Variants of a minibinder against a bacterial collagen-like protein

The target was a bacterial collagen-like protein: MGPRGEPGPRGPKGPPGYPQNSVFASFLGQEIVMPESASLPLKIDIPDTTQNISLSNNYSVILTPGYYAIYYYIFTVTKKHGFVKLTPILNGSEQTVYTSYGEAAKKKGIFVISRYFIMEMPSVSTLFFAWYSSAGACKMNMNLSIEKLWKQ

The starting minibinder was: SEKDERSEAIKAEIASLSEEAADEFEESNPEAAKVFRKAAKKVKQAGNDAEEMMRIFQELLKGINDAMEDPEEAFGPLAKILNGFMAFVLLNQ

All structures and binding effects here were computed, and would need experiments to confirm them.

1. The first round changed binder phenylalanine 75 to valine and leucine 90 to methionine, and predicted affinity fell far below that of the start, our first reference. The phenylalanine had lain against target Phe75, Thr76, Val77, Ile110 and Lys139 through Asn141. Valine kept only Phe75 and Ile110, and the binder shifted. Its Met90 reached target Tyr71, but losing the ring probably mattered more.

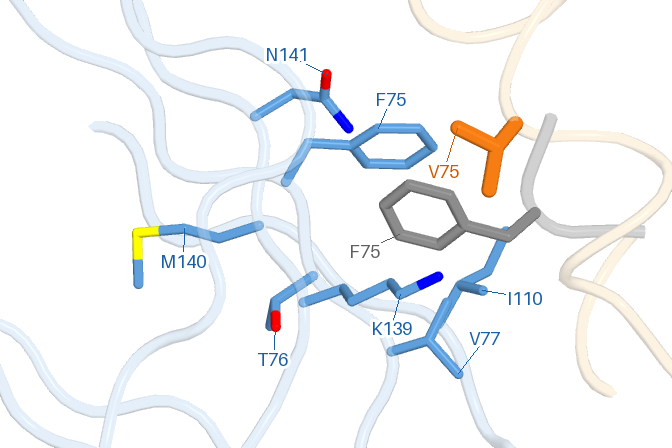
Phenylalanine 75 to valine, with the old side chain gray, the new one orange, and target residues including Phe75, Val77 and Ile110 blue. The close-ups each come from a single predicted structure, whose polar contacts are dashed; a bond that most other predictions lack is treated as absent in the text.

2. Next came phenylalanine 57 to methionine, asparagine 83 to histidine and glutamine 93 to histidine. This variant was predicted to bind tighter, and it became the reference. Met57 still touched target Val112, and His83 preserved the hydrogen bond to target Tyr73. His93 lay against target Tyr116 and hydrogen-bonded to it, where glutamine had made no lasting contact. That attachment may have helped, though the binder also moved and no change was tested alone.

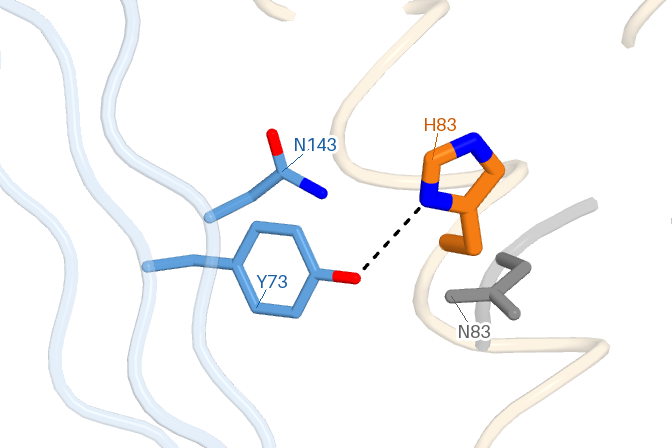
Asparagine 83 to histidine, beside target Tyr73 and Asn143.

3. Per the model, changing alanine 79 to serine moved binding neither clearly up nor down, so alanine stayed. Serine, in the binder's fourth helix, kept the contact with target Phe75 and added a hydrogen bond to target Asn141. That bond perhaps only repaid the cost of taking the hydroxyl out of water.

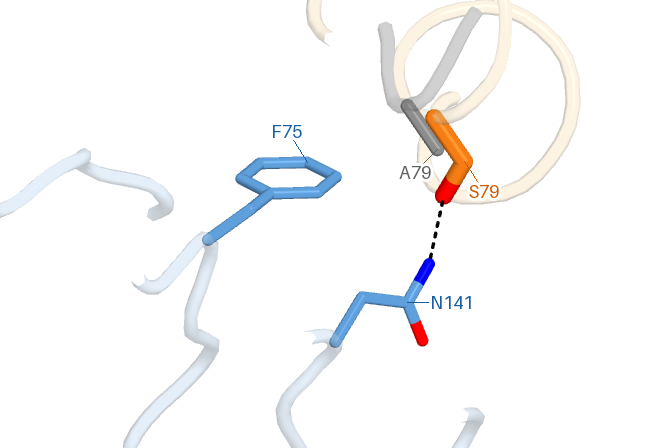
Alanine 79 to serine, beside target Phe75 and Asn141.

4. Carrying leucine 61 to phenylalanine, asparagine 65 to glutamate and alanine 79 to isoleucine, the binder was predicted to bind far worse than the reference. It could not be placed reliably. Previously, Leu61 had touched target Ile110 and Val112, Asn65 had hydrogen-bonded to the Ile110 backbone, and Ala79 had faced target Phe75. Larger side chains may have crowded these spots, and glutamate lacks asparagine's hydrogen-bond donor.

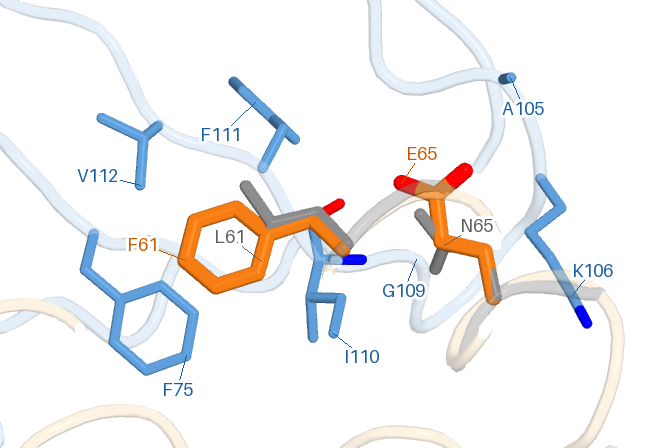
Asparagine 65 to glutamate and leucine 61 to phenylalanine, overlaid on the earlier pose near target Lys106, Ile110 and Val112.

5. We then had glutamine 58 to valine and methionine 86 to leucine, and the modelled binder engaged the target far less readily. Position 58 made no lasting contact either way. Leu86 kept target Tyr71 and Tyr73 and added Asn143, but Met57 left target Val112 and His83 lost its bond to Tyr73. Branched leucine may have fitted the tyrosines less well than flexible methionine.

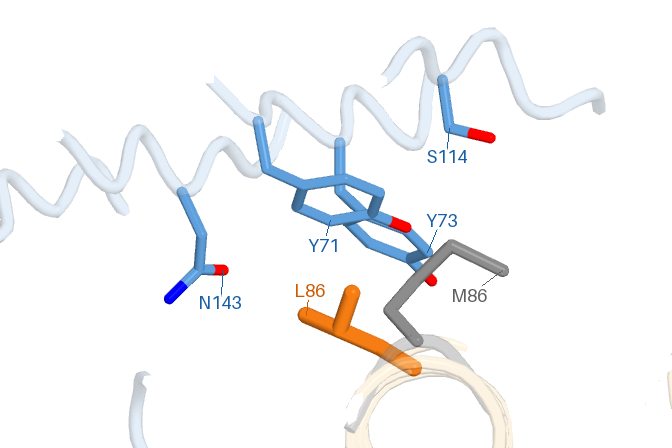
Methionine 86 to leucine, beside target Tyr71, Tyr73 and Asn143.

6. With glutamate 72 to alanine and leucine 78 to glutamine, computed affinity dropped steeply. Glu72 had rested on target Val77 and formed a salt bridge with Lys139, whereas alanine only grazed the surface. Gln78 kept target Phe75 but lost Ile110. The fourth helix thus gave up both a charge pair and hydrophobic contact, and either could have caused the drop.

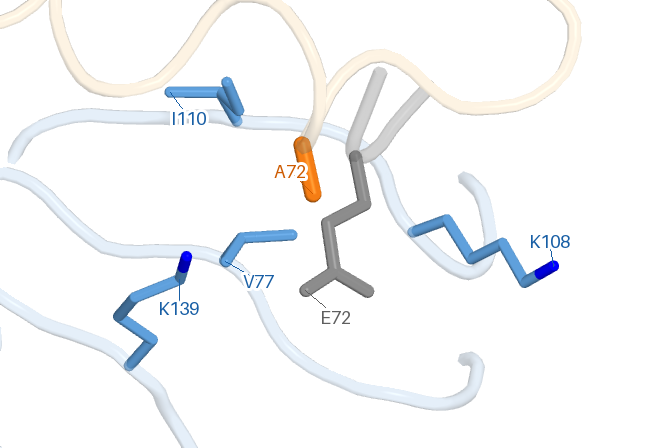
Glutamate 72 to alanine, near target Val77 and Lys139.

7. Now for asparagine 65 to isoleucine, glutamate 72 to tryptophan and phenylalanine 75 to histidine: against the reference, predicted binding was far weaker. No trustworthy arrangement emerged, so the explanation rested on chemistry. Isoleucine could not supply the side-chain hydrogen bond to target Ile110, tryptophan could not form the salt bridge with target Lys139, and histidine offered a smaller, more polar ring.

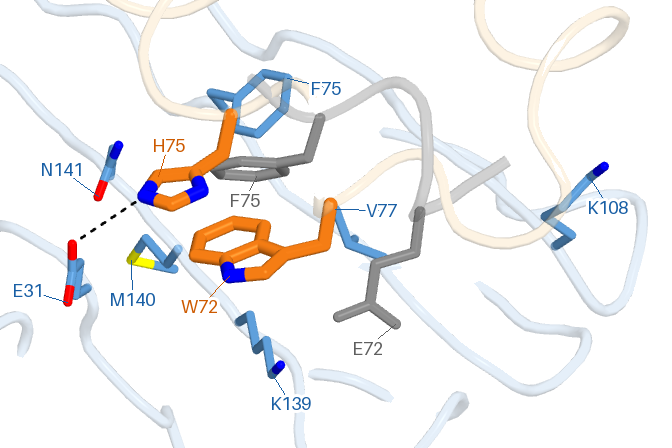
Glutamate 72 to tryptophan and phenylalanine 75 to histidine, with target Phe75, Val77 and Lys139.

8. After methionine 86 to glutamate and histidine 93 to tryptophan, modelled binding moved downward. Glu86 hydrogen-bonded to target Asn143 but lost Tyr71. Trp93 spread over target Pro7, Tyr71 and Tyr116 without histidine's hydrogen bond. The binder shifted, and its His83 no longer bonded to target Tyr73. Placing a charge against an aromatic surface may have been part of the cost.

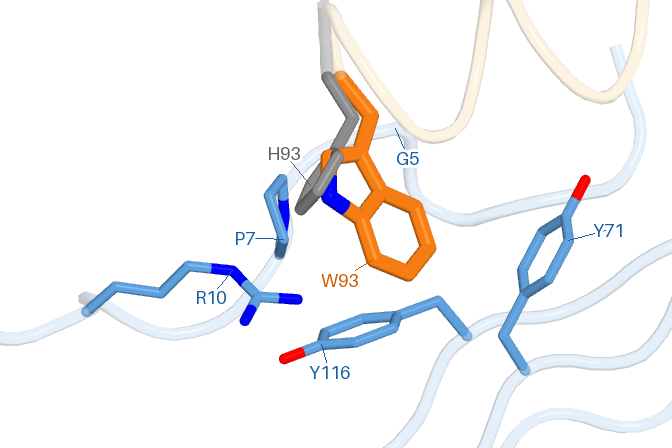
Histidine 93 to tryptophan, with the old binder overlaid on the new pose, near target Pro7, Tyr71 and Tyr116.

9. Bearing glutamate 72 to asparagine and leucine 82 to tyrosine, the binder was expected to bind worse than the reference. Asn72 replaced the salt bridge to target Lys139 with a hydrogen bond. Tyr82 reached beyond target Phe75 to Tyr73 and Val112, yet binder Met57, Ile64 and His93 lost packing. The missing charge, the added bulk, or both could have been responsible.

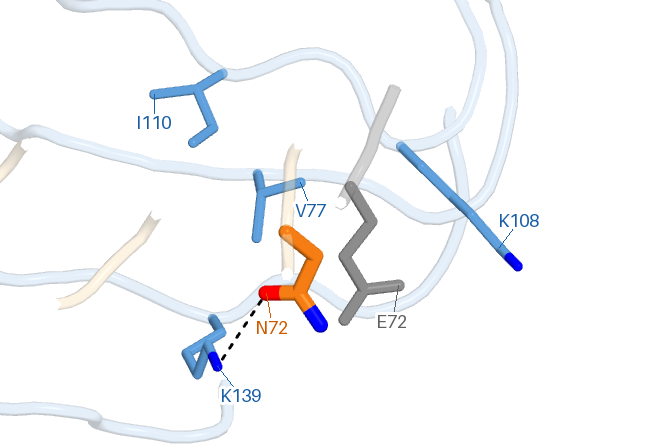
Glutamate 72 to asparagine, near target Val77 and Lys139.

10. This round brought phenylalanine 75 to aspartate and alanine 79 to glycine, and the binder was predicted to attach far less readily. Its position on the target was uncertain. Both original side chains had touched target Phe75. Aspartate probably suited that hydrophobic surface poorly, while glycine may have loosened the fourth helix.

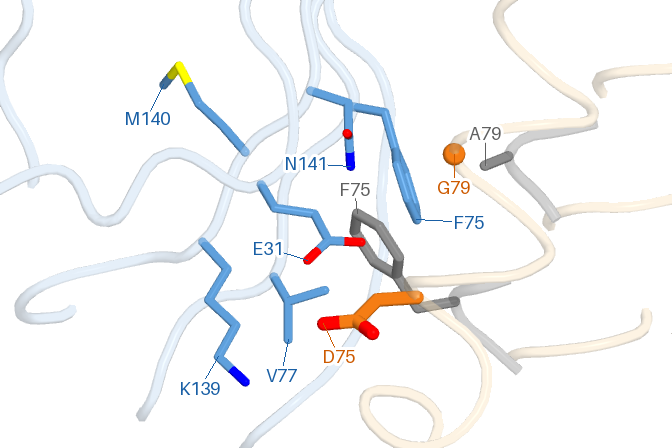
Phenylalanine 75 to aspartate and alanine 79 to glycine, with target Phe75, Val77 and Asn141.

11. With phenylalanine 75 to valine alone, predicted affinity fell sharply. Valine touched target Phe75 but no longer reached Val77 or Lys139 through Asn141. The binder shifted, and its third helix lost contacts with target Ile110 and Val112. This isolated a change from the first round, and suggested that the ring's reach helped seat the whole binder.

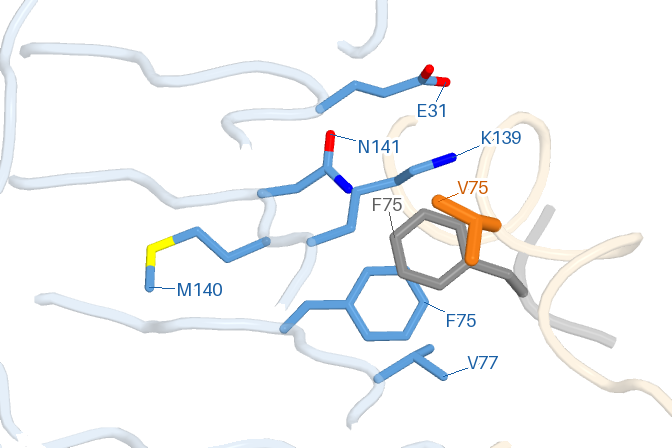
Phenylalanine 75 to valine, near target Phe75, Val77, Met140 and Asn141.

12. So to methionine 54 to phenylalanine with phenylalanine 75 to tyrosine: the variant bound tighter in the model and became the reference. Position 54 only brushed target Ser114, before and after. Tyr75 kept the ring's contacts and added hydrogen bonds to the backbone of target Met140 and Asn141, and to the Asn141 side chain. Its hydroxyl was the likelier source of the gain, although the changes were not separated.

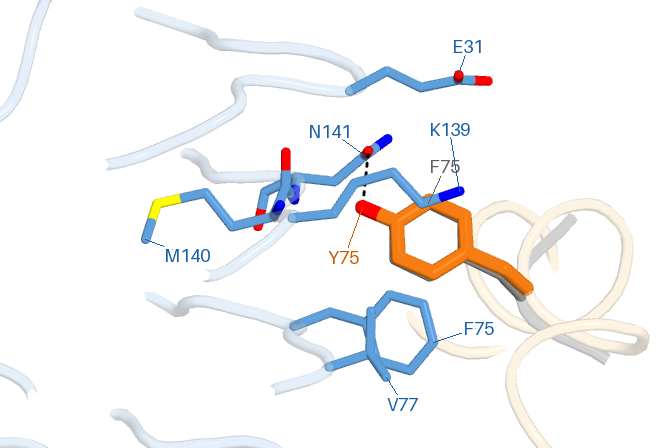
Phenylalanine 75 to tyrosine, near target Phe75, Met140 and Asn141.

13. Following methionine 68 to aspartate, tyrosine 75 to isoleucine and alanine 79 to methionine, computed binding moved far below the new reference. No dependable complex was obtained. Isoleucine lacked tyrosine's ring and hydroxyl, and methionine may have crowded target Phe75. Binder Met68, in a loop, had bonded to target Lys106 through its backbone, so that change was harder to interpret.

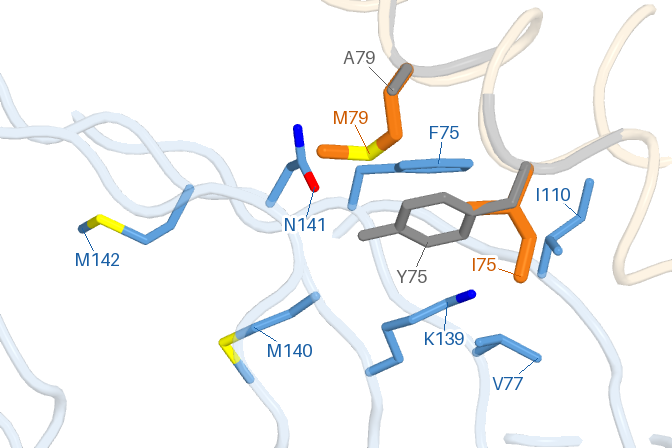
Tyrosine 75 to isoleucine and alanine 79 to methionine, overlaid on the earlier pose near target Phe75, Met140 and Asn141.

14. Carrying proline 71 to tyrosine and tyrosine 75 to leucine, the binder bound far worse than the reference in the prediction. Its placement was unresolved. Pro71, at the start of the fourth helix, had nestled against target Lys106, Lys108 and Ile110. A large ring may not have fitted there, and leucine could not reproduce the side-chain hydrogen bonds of binder Tyr75.

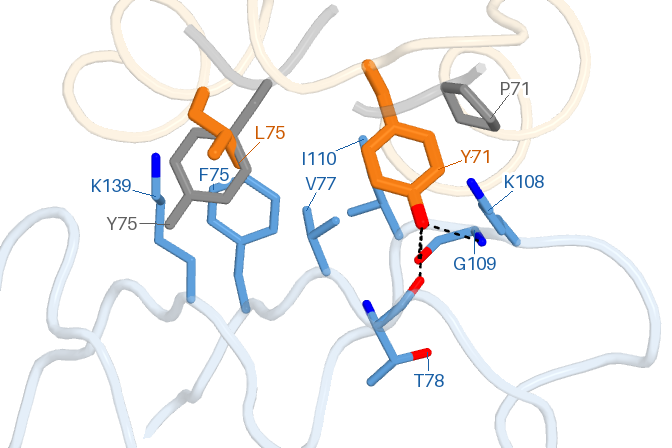
Tyrosine 75 to leucine and proline 71 to tyrosine, with target Phe75, Lys108 and Ile110.

15. The next change was isoleucine 10 to threonine, and the modelled binder engaged the target much as before, leaving the reference unchanged. Isoleucine, in the first helix, had only skimmed target Pro12, and threonine made no persistent contact. There was apparently little at this position for the interface to lose.

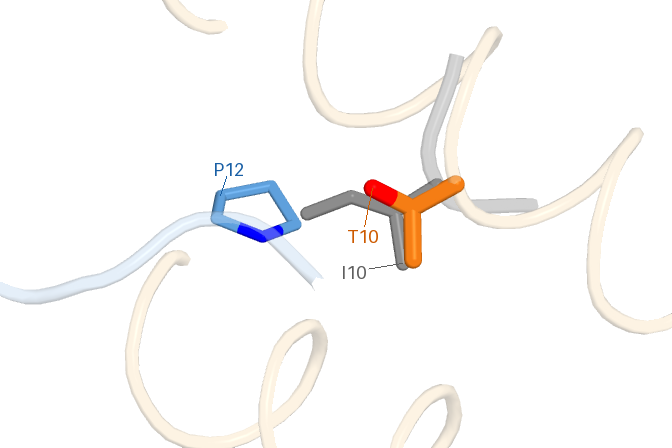
Isoleucine 10 to threonine, near target Pro12.

16. With leucine 61 to valine and aspartate 70 to isoleucine, expected affinity fell a long way. The shorter Val61 kept target Ile110 but lost Phe111 and Val112. Ile70 traded the salt bridge with target Lys108 for a backbone hydrogen bond and contacts along Lys108 to Ile110. The binder shifted, and its Pro71 and Glu72 lost contacts, so the loop's new grip seemed insufficient compensation.

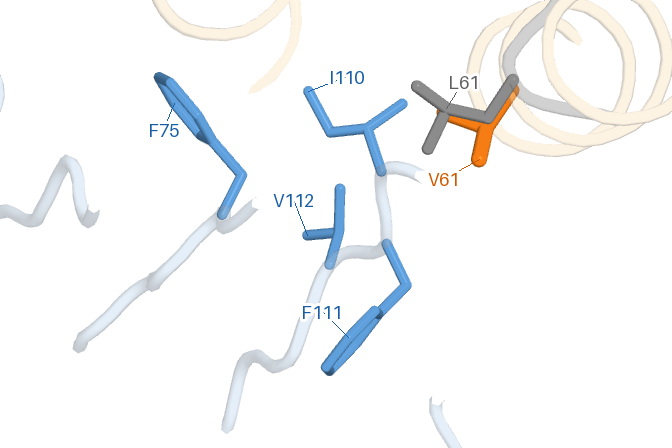
Leucine 61 to valine, near target Ile110, Phe111 and Val112.

17. Then came proline 71 to isoleucine and histidine 83 to asparagine: versus the reference, predicted binding was far weaker. Ile71 lost target Lys106, gained Val77 and Gly109, and made a backbone hydrogen bond with Lys108 as the binder moved. Asn83 scarcely reached target Tyr73. Since asparagine had bonded there in the starting design, losing the rigid proline may have displaced the helix.

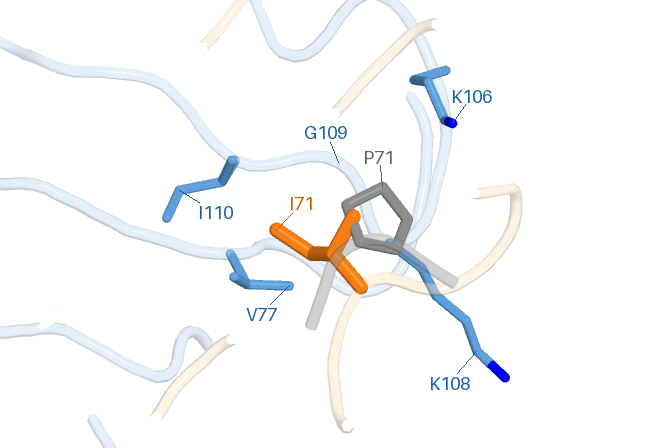
Proline 71 to isoleucine, near target Val77, Lys106 and Lys108.

18. Per the model, leucine 82 to valine moved binding upward, and this variant became the reference. Valine kept target Phe75 and Val112 and added Tyr73, although binder Leu61 lost target Ile110. Tyrosine had touched the same residues in the weaker variant of round nine, so contacts alone did not explain the gain. Perhaps a compact side chain let the helix settle better.

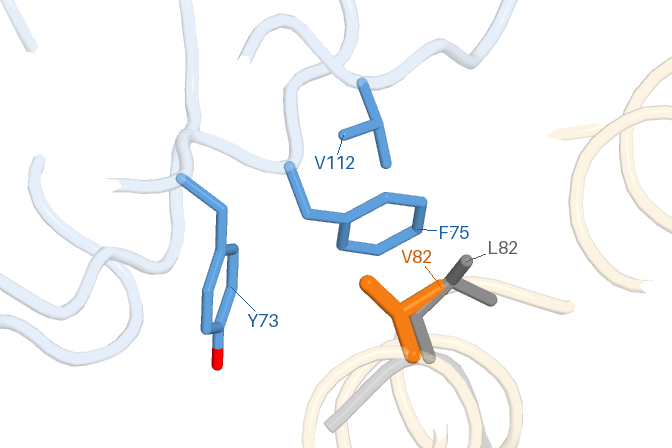
Leucine 82 to valine, near target Tyr73, Phe75 and Val112.

That variant was the best overall, with a confidently modelled interface and far better predicted binding than the start. It carried forward Phe54, Met57, Tyr75, Val82, His83 and His93: SEKDERSEAIKAEIASLSEEAADEFEESNPEAAKVFRKAAKKVKQAGNDAEEMFRIMQELLKGINDAMEDPEEAYGPLAKIVHGFMAFVLLNH

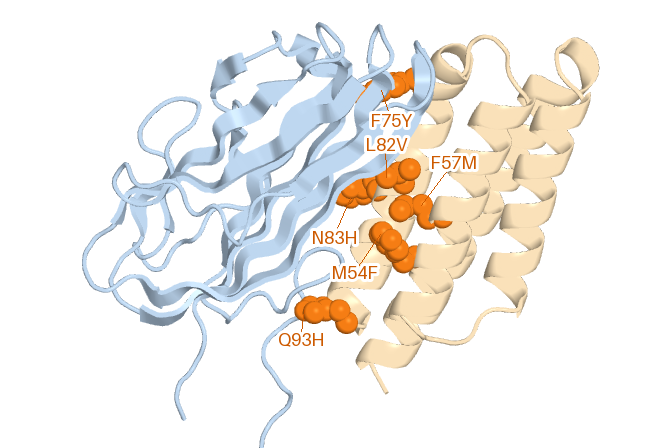
The final complex, with the target pale blue, the binder pale orange, and side chains that differ from the start as orange spheres.

So what did this target want? The predictions favored a fourth helix laid against the target's strands, anchored by an aromatic ring at binder position 75, preferably a tyrosine bonding to target Met140 and Asn141. Around it they favored hydrophobic Leu78, small alanine or serine at 79, compact Val82 and flexible Met86, together covering target Phe75, Tyr73 and Tyr71. From the third helix, Met57, Leu61 and Ile64 covered target Ile110 through Val112.

The favored designs also paired acidic Asp70 and Glu72 with target Lys108 and Lys139, kept Pro71 between them, and offered hydrogen bonds from Asn65, His83 and His93. The clearest thing to avoid was shrinking the ring at 75 to valine. Removing the acids, replacing the proline, adding bulk at 79 or 82, or putting a charge at 86 also accompanied weaker predicted binding, though each was tried only alongside other changes.